Designing an antibody Fv against a Rhodococcus DUF397 protein

The target is a DUF397 domain-containing protein from Rhodococcus.

Target sequence (residues cited without a prefix): MNTNETTGTECAPWCTNEDARGRNDHTCTGDNSNCIELTAALDYLTLDDDGIESSFCFVTPVREADRRPRVSMTWEVGNHPEFRPRLTPEEARRIAAELVAAADVIEGRR

Starting Fv (heavy chain H: and light chain L:, each numbered sequentially): VH: EVQLVQSGAEVKKPGASVKVSCKASGYTSTNALYHWVRQAPGQGLEWIGGIYPNSGAPFYRRKFQGRVTMTADTSTSTVYMELSSLRSEDTAVYYCARLDMFDRESLYWGQGTLVTVSS VL: DVQVTQSPSSLSASVGDRVTITCRSSESIDKPFFKYYYSWYLHKPGKAPQLLIYEVSKRASGVPDRFSGSGSGTDFTLTISSLQPEDFATYYCQQDTNISWTFGQGTKVEIK

Backbone model:
């Protein structure tokens, strides 16, 4: 493209990232109203004096600069590297259905 | 513009507890976490832990587990850190910080709170 | 366990010198979607830490162009291309996730 000017990227209608509105490197993020504490994760962690017993999963709509909107499923497990896969809306819906189905099996509902 | 204002300096005796507040203003995003960092005299920066205010879910460095409690009051945009069983080694400037979960440049610090623990 | 080691612990340099501070992490990730974040801070007595560099190489708003960050794997570098009198400070690297912050031990830069 022939534009030499820095142009602000318009926010998605669901963006709440006020500090970055209109910047060309802006990352849009929607409301992430819930974090999900992962209590079972503690059974799998080796803890020392510098370890962290807490683990969480966050689910957030995002659009990084120059990319299509995605669902970010962010896993914060102890002090391990953050795992942040990007999902299409369709992939997110399918994963949610499989999670429910698996939980139902464990609880004797299927 | 995001601003974090911390409570004033404290002088405590060994064995006591201290509770430092951190009030945030000028933001509307819900995607941030608060962290607490301290610096003792002559020492480097030391991370203590933090809290996700929307859920009230804290995360503590294990070194401080059992002595630290972090809480949030979203109605007043205020987070708190309480450190108990104070020792002279806990003398430090305590800072709160607010970091967006996705925008790593969106990081703001409080002015610091000096806590002095003296015999 | 994540450990972050800075080098050197201190240095003396003259105004105009190129200064390089290195940071080494005990763990690295070479896989898609797995991340640690890497930042550099300037800290002066009586002031809150100041973010200089985030995400390895991105300069924070208002930070002069003489500051740059680079690195990959376990090795990360802060460079000050032409040291100025106001750059006397202690510098910290950080490896972090949203719920786990690890600082290097700091590098004191003395202007001489």
């Amino acid at each position: 493209m022939n534009t030499n000017e820095t142009t602000g990227t318009e926010c998605a209608p669901w963006c709440t990232n006020e500090d970055a509105r209109g910047r060309n490197d802006h990352t849009c993020t929607g409301d992430n109203s819930n974090c999900i504490e992962l209590t079972a994760a503690l059974d799998y962690l080796t803890l020392d004096d510098d370890g962290i017993e807490s683990s969480f999963c966050f689910v957030t709509p995002v659009r990084e600069a120059d990319r299509r909107p995605r669902v970010s499923m962010t896993w914060e497990v102890g002090n391990h590297p953050e795992f942040r896969p990007r999902l299409t809306p369709e992939e997110a819906r399918r994963i949610a259905a499989e999670l429910v189905a698996a939980a139902d099996v464990i609880e004797g509902r299927r | 513009e995001v601003q974090l204002v911390q409570s004033g300096a404290e002088v405590k005796k060994p064995g006591a507890s201290v509770k430092v507040s951190c009030k945030a203003s000028g933001y509307t995003s819900t995607n941030a976490l608060y962290h607490w960092v301290r610096q003792a005299p002559g020492q480097g920066l030391e991370w203590i832990g933090g809290i996700y205010p929307n859920s009230g879910a804290p995360f503590y460095r294990r070194k401080f587990q059992g002595r630290v409690t972090m809480t949030a009051d979203t109605s007043t945009s205020t987070v708190y850190m309480e450190l108990s069983s104070l020792r002279s080694e806990d003398t430090a400037v305590y800072y709160c910080a607010r970091l967006d979960m996705f925008d790593r440049e969106s990081l703001y610090w409080g002015q610091g709170t000096l806590v002095t623990v003296s015999s | 366990d994540v450990q972050v080691t800075q080098s050197p612990s201190s240095l003396s340099a003259s105004v105009g010198d190129r200064v390089t501070i290195t940071c080494r992490s005990s763990e690295s990730i070479d896989k898609p979607f797995f991340k640690y974040y890497y930042s550099w801070y300037l800290h002066k007595p009586g002031k809150a830490p100041q973010l200089l560099i985030y995400e390895v190489s991105k300069r924070a708003s208002g930070v002069p162009d003489r500051f740059s960050g680079s690195g990959s794997g376990t090795d990360f570098t802060l460079t000050i291309s032409s040291l100025q009198p106001e750059d006397f400070a202690t510098y910290y690297c950080q490896q972090d996730t949203n719920i786990s912050w690890t600082f290097g031990q700091g590098t004191k830069v003395e202007i001489k």

All the structures here are computed, and every verdict on binding comes from a predicted score for the interface, not from a measurement.

1. H:S106R, in CDR-H3, ranks about the same as the starting design, which is our first template. H:Ser106 only grazes Asp19, whereas the longer, positive arginine forms a salt bridge with it and a hydrogen bond to Asn17. Elsewhere H:Arg104 pairs with Glu82, and H:Arg62 loses its hydrogen bond to the Leu47 backbone. The new polar contacts look attractive, but they may only repay the cost of desolvating and ordering a flexible side chain. The template keeps its serine.

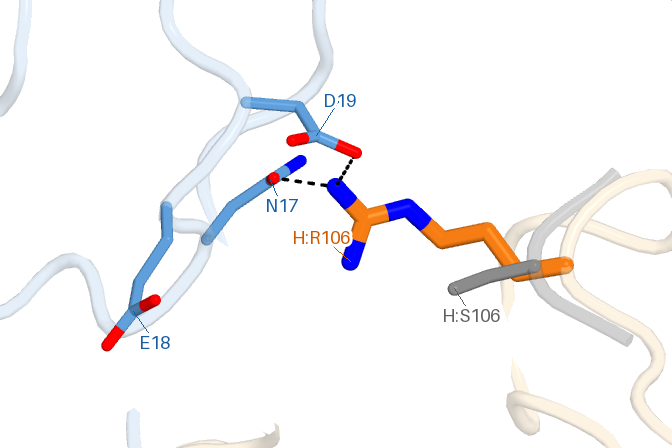
H:S106R beside Asn17, Glu18 and Asp19, with the old side chain in gray, the new one in orange and the target's residues in blue. Only one of the repeated predictions is pictured each time, with dashes for its possible hydrogen bonds; the text follows the consensus of the predictions, so the two can differ.

2. L:F33W and L:F34Y, made together in CDR-L1, give a candidate that is predicted to bind better. L:Phe33 lies along Phe83, Arg84 and Pro85, with a main-chain hydrogen bond to the Arg84 backbone. The larger tryptophan keeps all of this and extends to Arg86, while the tyrosine next door retains Phe83 and adds Pro81. The heavy chain shifts too: H:Thr30, H:Tyr52 and H:Arg62 lose hydrogen bonds, H:Met101 meets Asn32, and H:Arg104 pairs with Glu82. Broader aromatic coverage of the target loop plausibly explains the gain, though this candidate cannot divide the credit between the substitutions. Both enter the template.

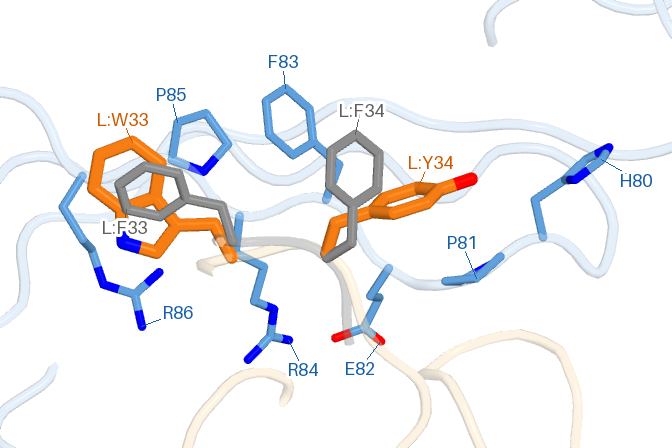
L:F33W and L:F34Y with the target segment from His80 to Arg86.

3. L:W33G, in CDR-L1, is predicted to be harmful. Where tryptophan covers Phe83 through Arg86, glycine merely brushes Glu82 and Phe83, and the backbone hydrogen bond to Arg84 is gone. Heavy-chain contacts with Asn32 and Asp19 also drop away. Glycine is chemically able to make that backbone bond, so its loss suggests that the ring both buries surface and holds the main chain in register. Tryptophan stays.

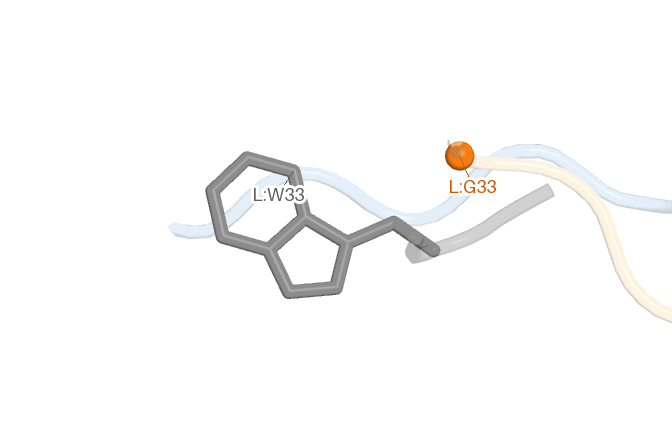
L:W33G, with the old binder laid onto the new pose and no target residue near enough to be drawn.

4. H:Y52F in CDR-H2, combined with L:D96G in CDR-L3, is superior by the score. In the template H:Tyr52 rests against Cys35 and Phe56 without hydrogen bonding to the target, and phenylalanine keeps the same neighbours. Neither L:Asp96 nor its replacement has a lasting target contact. Nearby, however, L:Tyr37 gains a hydrogen bond to Glu82, and L:Asn98 now bonds to that residue through its side chain instead of its backbone. Shedding a hydroxyl beside a nonpolar patch could help, as could removing a negative charge from a binder facing an acidic target. The effects are not separated, and both substitutions are carried forward.

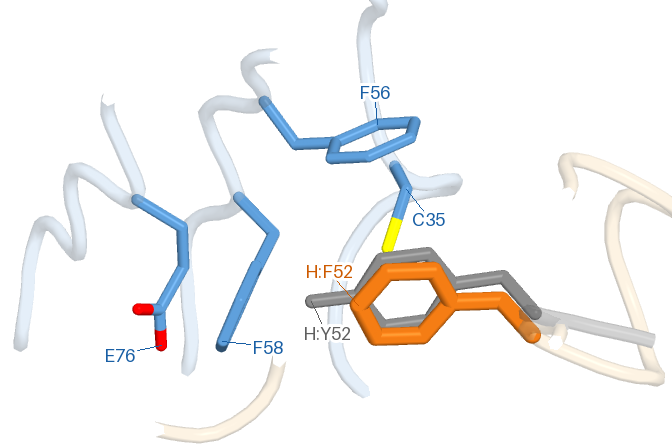
H:Y52F among Cys35, Phe56, Phe58 and Glu76.

5. L:Y34R, in CDR-L1, ranks worse than the template. The tyrosine spans Pro81 and Phe83, but arginine holds only Pro81. L:Ile29 also comes off Pro81, and the H:Pro58 backbone loses its hydrogen bond to Ser54. Although Glu82 is close by, the arginine forms no salt bridge, so the likely cost is an aromatic contact given up with nothing in return. The substitution is dropped.

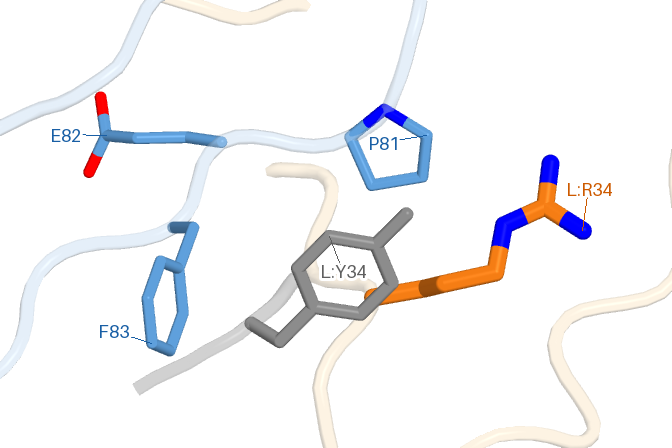
L:Y34R next to Pro81, Glu82 and Phe83.

6. L:Y54F, in the light-chain framework, is predicted to be harmless, with no clear benefit. Neither ring engages the target consistently, and the other contacts are unchanged. The hydroxyl seems to matter little to the interface, and the template stays as it is.

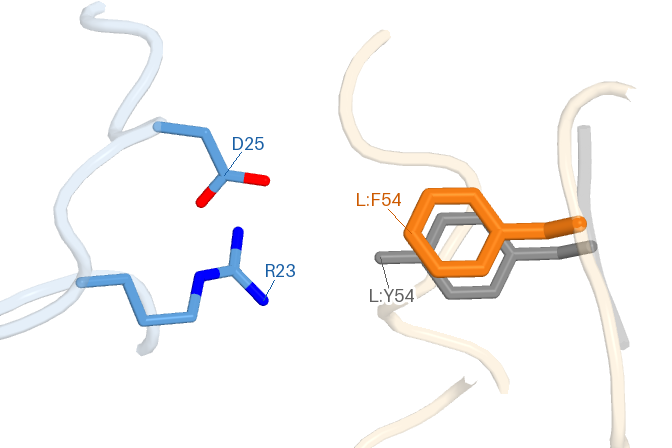
L:Y54F shown with Arg23 and Asp25.

7. L:Y36S, in CDR-L1, is predicted to bind far worse. L:Tyr36 sits against His80 and Pro81 and hydrogen bonds to the Asn79 backbone, while the short serine manages only a glancing contact with Pro81. The disturbance spreads: L:Trp33 leaves Arg86, L:Tyr37 no longer rests on Glu82, and the H:Met101 backbone loses its bond to Arg84. New polar contacts, including a salt bridge from H:Arg98 to Asp19, do not make up for this. The tyrosine appears to brace the fit around this target loop, and it is retained.

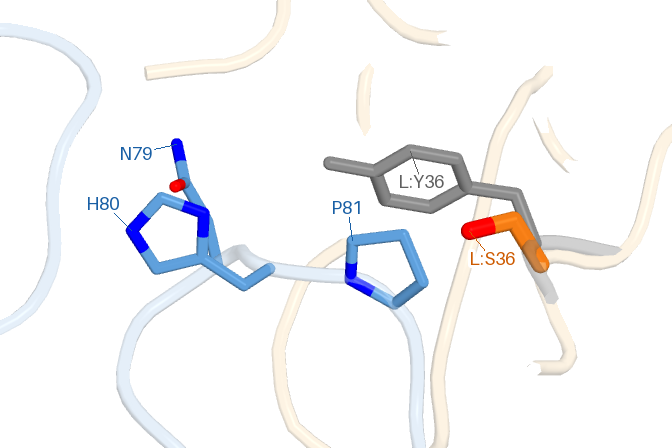
L:Y36S opposite Asn79, His80 and Pro81.

8. L:K35N, also in CDR-L1, leaves the ranking essentially unchanged. This position meets Glu82 through a hydrogen bond between the backbones, which asparagine makes just as lysine does. That probably explains the indifference to the swap. The salt bridge between H:Arg98 and Asp19 appears again, with no evident reward. The template keeps lysine.

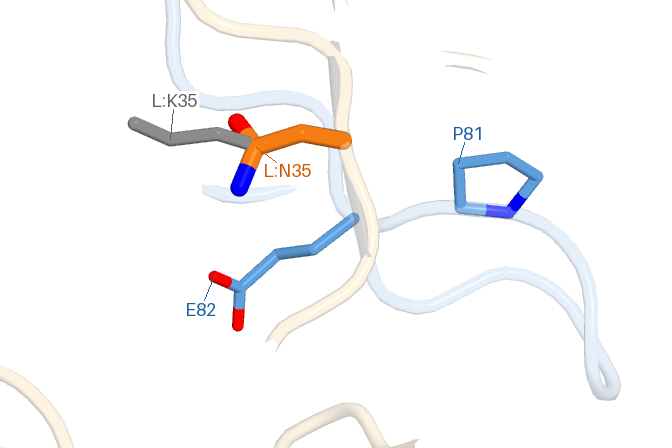
L:K35N alongside Pro81 and Glu82.

9. L:I99P, in CDR-L3, is computed to be strongly unfavorable. L:Ile99 nestles against Phe56 and Glu76, both on target strands. With proline the complex cannot be modelled reliably, so there are no new contacts to compare. Proline restricts the backbone and lacks an amide hydrogen, so it may distort the loop, but that is conjecture. Isoleucine remains.

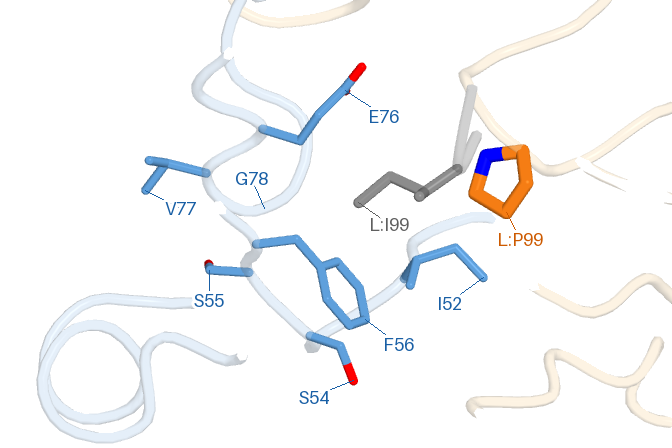
L:I99P with target residues including Ile52, Ser54, Phe56 and Glu76.

10. H:F102M in CDR-H3, together with L:Y34K in CDR-L1, ranks far worse. H:Phe102 fits among Thr29, Phe58, Thr60, Val62 and Arg84, and the slimmer, more flexible methionine reaches all of these except Val62. The lysine, like arginine in candidate 5, keeps Pro81 but gives up Phe83. Its neighbour L:Trp33 also loses its packing along Arg84, Pro85 and Arg86. Rings that address the same target segment have been removed at once, and either loss could account for much of the damage. Neither substitution is kept.

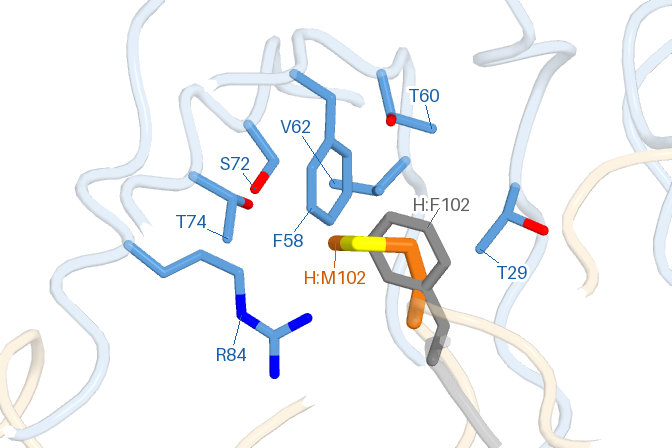
H:F102M amid Thr29, Phe58, Thr60, Val62, Ser72, Thr74 and Arg84.

11. L:N98F and L:I99L, adjacent in CDR-L3, give a candidate that is inferior by the score. The L:Asn98 side chain hydrogen bonds to Glu76 and Glu82. Phenylalanine lies against both and reaches Arg84, but can bond to the glutamates only through its backbone, and L:Tyr37 loses its own bond to Glu82. Leucine preserves the isoleucine's contacts with Phe56 and Glu76. A nonpolar ring between carboxylates is the more obvious suspect, although the altered branching of the leucine could also contribute. The template is unchanged.

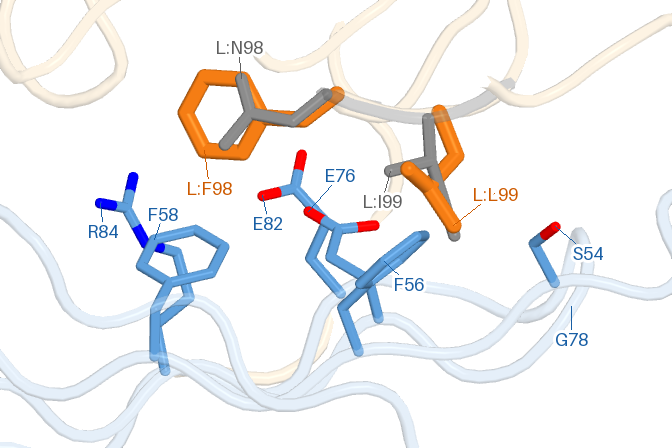
L:N98F and L:I99L near Phe56, Glu76, Glu82 and Arg84.

12. L:W33E, in CDR-L1, is predicted to bind worse. The tryptophan's broad contact from Phe83 to Arg86 shrinks to a faint one with Glu82, Phe83 and Arg84, and the backbone hydrogen bond disappears. One might expect glutamate to pair with Arg84 or Arg86, but it forms a salt bridge with neither. Taken with the glycine result, this suggests that the site rewards a flat aromatic surface more than a complementary charge. Tryptophan is kept.

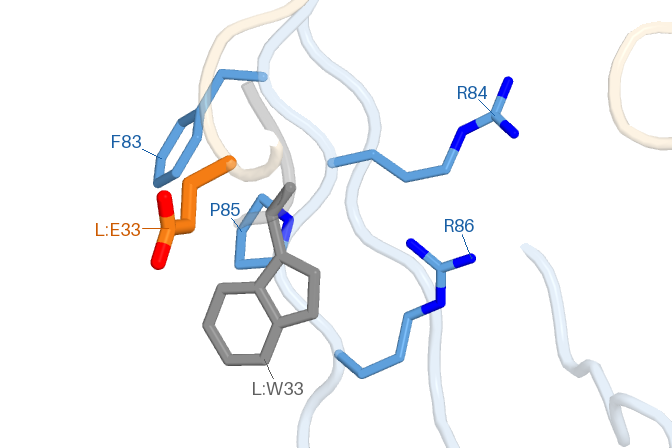
L:W33E beside Phe83, Arg84, Pro85 and Arg86.

13. H:F52Y and L:W33F, which restore the starting residues at these CDR-H2 and CDR-L1 positions, are computed to be unfavorable as a pair. The tyrosine keeps Cys35 but trades Phe56 for Phe58, and H:Asn31 loses its hydrogen bond to Thr29. L:Phe33 touches the same residues as tryptophan, this time including Arg86, and keeps the backbone bond. The contacts therefore explain little. The result agrees in direction with candidates 2 and 4, but again isolates neither position. H:Phe52 and L:Trp33 stay.

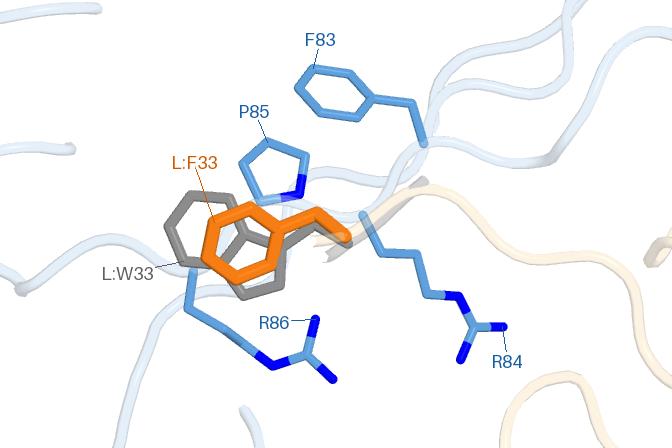
L:W33F with the target segment from Phe83 to Arg86.

14. H:D100N, in CDR-H3, is predicted to be helpful. The aspartate has no persistent contact with the target, whereas asparagine settles against Asp19 and hydrogen bonds to both it and Asn17. The side chains are almost the same shape, so the likely explanation is that a carboxylate repelled by Asp19 has become a neutral hydrogen-bond donor. H:Arg98 also pairs with Asp19, though that bridge comes without a gain in candidate 8. This candidate becomes the template.

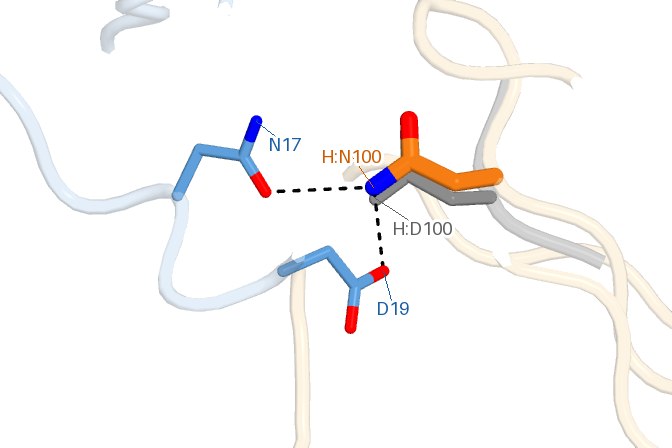
H:D100N with Asn17 and Asp19.

15. L:Y36F, in CDR-L1, ranks better. The ring stays against His80 and Pro81, and the only contact to change is the lost hydrogen bond to the Asn79 backbone. This suggests that the large penalty for serine in candidate 7 comes from removing the ring. The contacts do not show why deleting the hydroxyl improves the ranking, but its bond may not repay the cost of taking it out of water. Phenylalanine is carried forward.

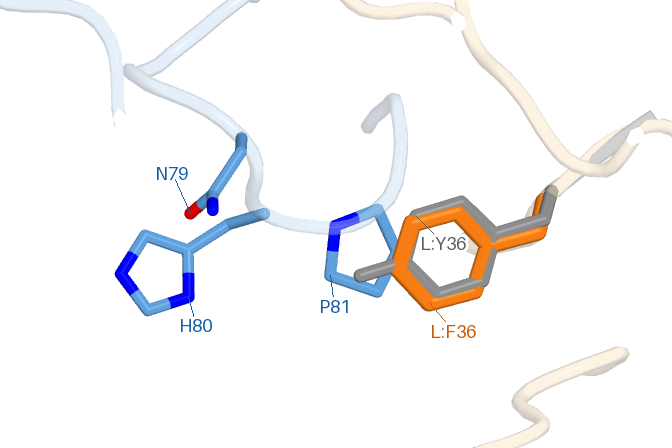
L:Y36F opposite Asn79, His80 and Pro81.

16. H:T30V in CDR-H1, paired with L:Y34F in CDR-L1, is predicted to be harmful. H:Thr30 hydrogen bonds to the Asn32 backbone and lies against Asn32 and Ser33. Valine, similar in size but nonpolar, loses these contacts and touches Asp31 instead. L:Phe34 holds Phe83 but lets go of Pro81, and heavy-chain contacts with Thr29, Ser54 and Thr74 are also lost. Each substitution removes a hydroxyl along with some local contact, so either may be responsible. Neither is adopted.

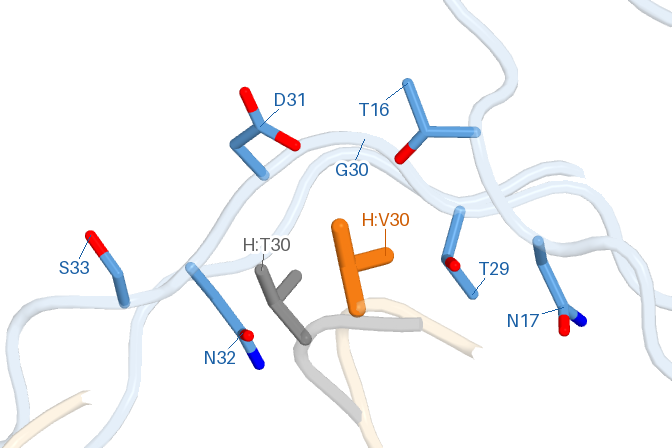
H:T30V with Thr16, Asn17 and the target segment from Thr29 to Ser33.

The best design overall is candidate 15, which carries H:Y52F, H:D100N, L:F33W, L:F34Y, L:Y36F and L:D96G. It is predicted to bind far better than the starting Fv, and its interface is modelled with confidence.

Final sequence: VH: EVQLVQSGAEVKKPGASVKVSCKASGYTSTNALYHWVRQAPGQGLEWIGGIFPNSGAPFYRRKFQGRVTMTADTSTSTVYMELSSLRSEDTAVYYCARLNMFDRESLYWGQGTLVTVSS VL: DVQVTQSPSSLSASVGDRVTITCRSSESIDKPWYKFYYSWYLHKPGKAPQLLIYEVSKRASGVPDRFSGSGSGTDFTLTISSLQPEDFATYYCQQGTNISWTFGQGTKVEIK

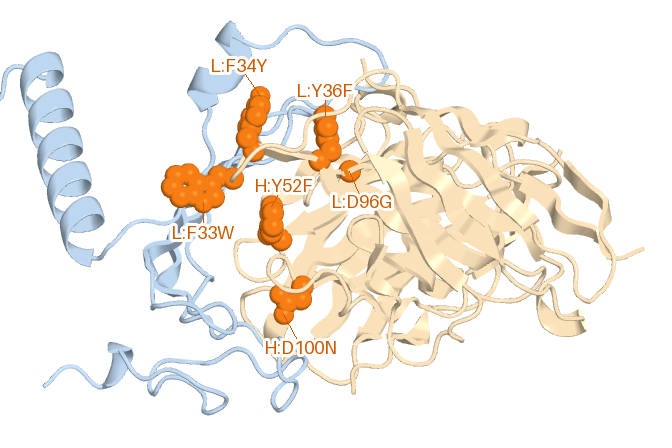
The whole final complex, with the target in pale blue, the binder in pale orange and the side chains that differ from the start as orange spheres.

The predictions favor, most clearly, an aromatic CDR-L1 laid along the target loop from His80 to Arg86. The best combination tried is L:Trp33 along Phe83 to Arg86, L:Tyr34 across Pro81 and Phe83, and L:Phe36 against His80 and Pro81. Among these rings, L:Lys35 contributes through its backbone and tolerates asparagine.

On the target's strands, around Phe56, Phe58 and Val62, the favored design uses the hydrophobic side chains of H:Phe52, H:Phe102 and L:Ile99. Beside the target's carboxylates it uses neutral amides, with H:Asn100 at Asp19 and L:Asn98 at Glu76 and Glu82, while H:Thr30 offers a hydroxyl to the Asn32 backbone. The preferences for H:Thr30, H:Phe52, H:Phe102 and L:Asn98, like that for L:Gly96, are less certain because they rest on paired substitutions.

The predictions argue against small or charged replacements for the CDR-L1 rings, proline in place of L:Ile99, and an acidic side chain facing Asp19. An added salt bridge does not guarantee a predicted gain, and each hydroxyl has to be judged in its own setting, since even a hydrogen-bonded one can be worth removing when the ring beneath it stays in place.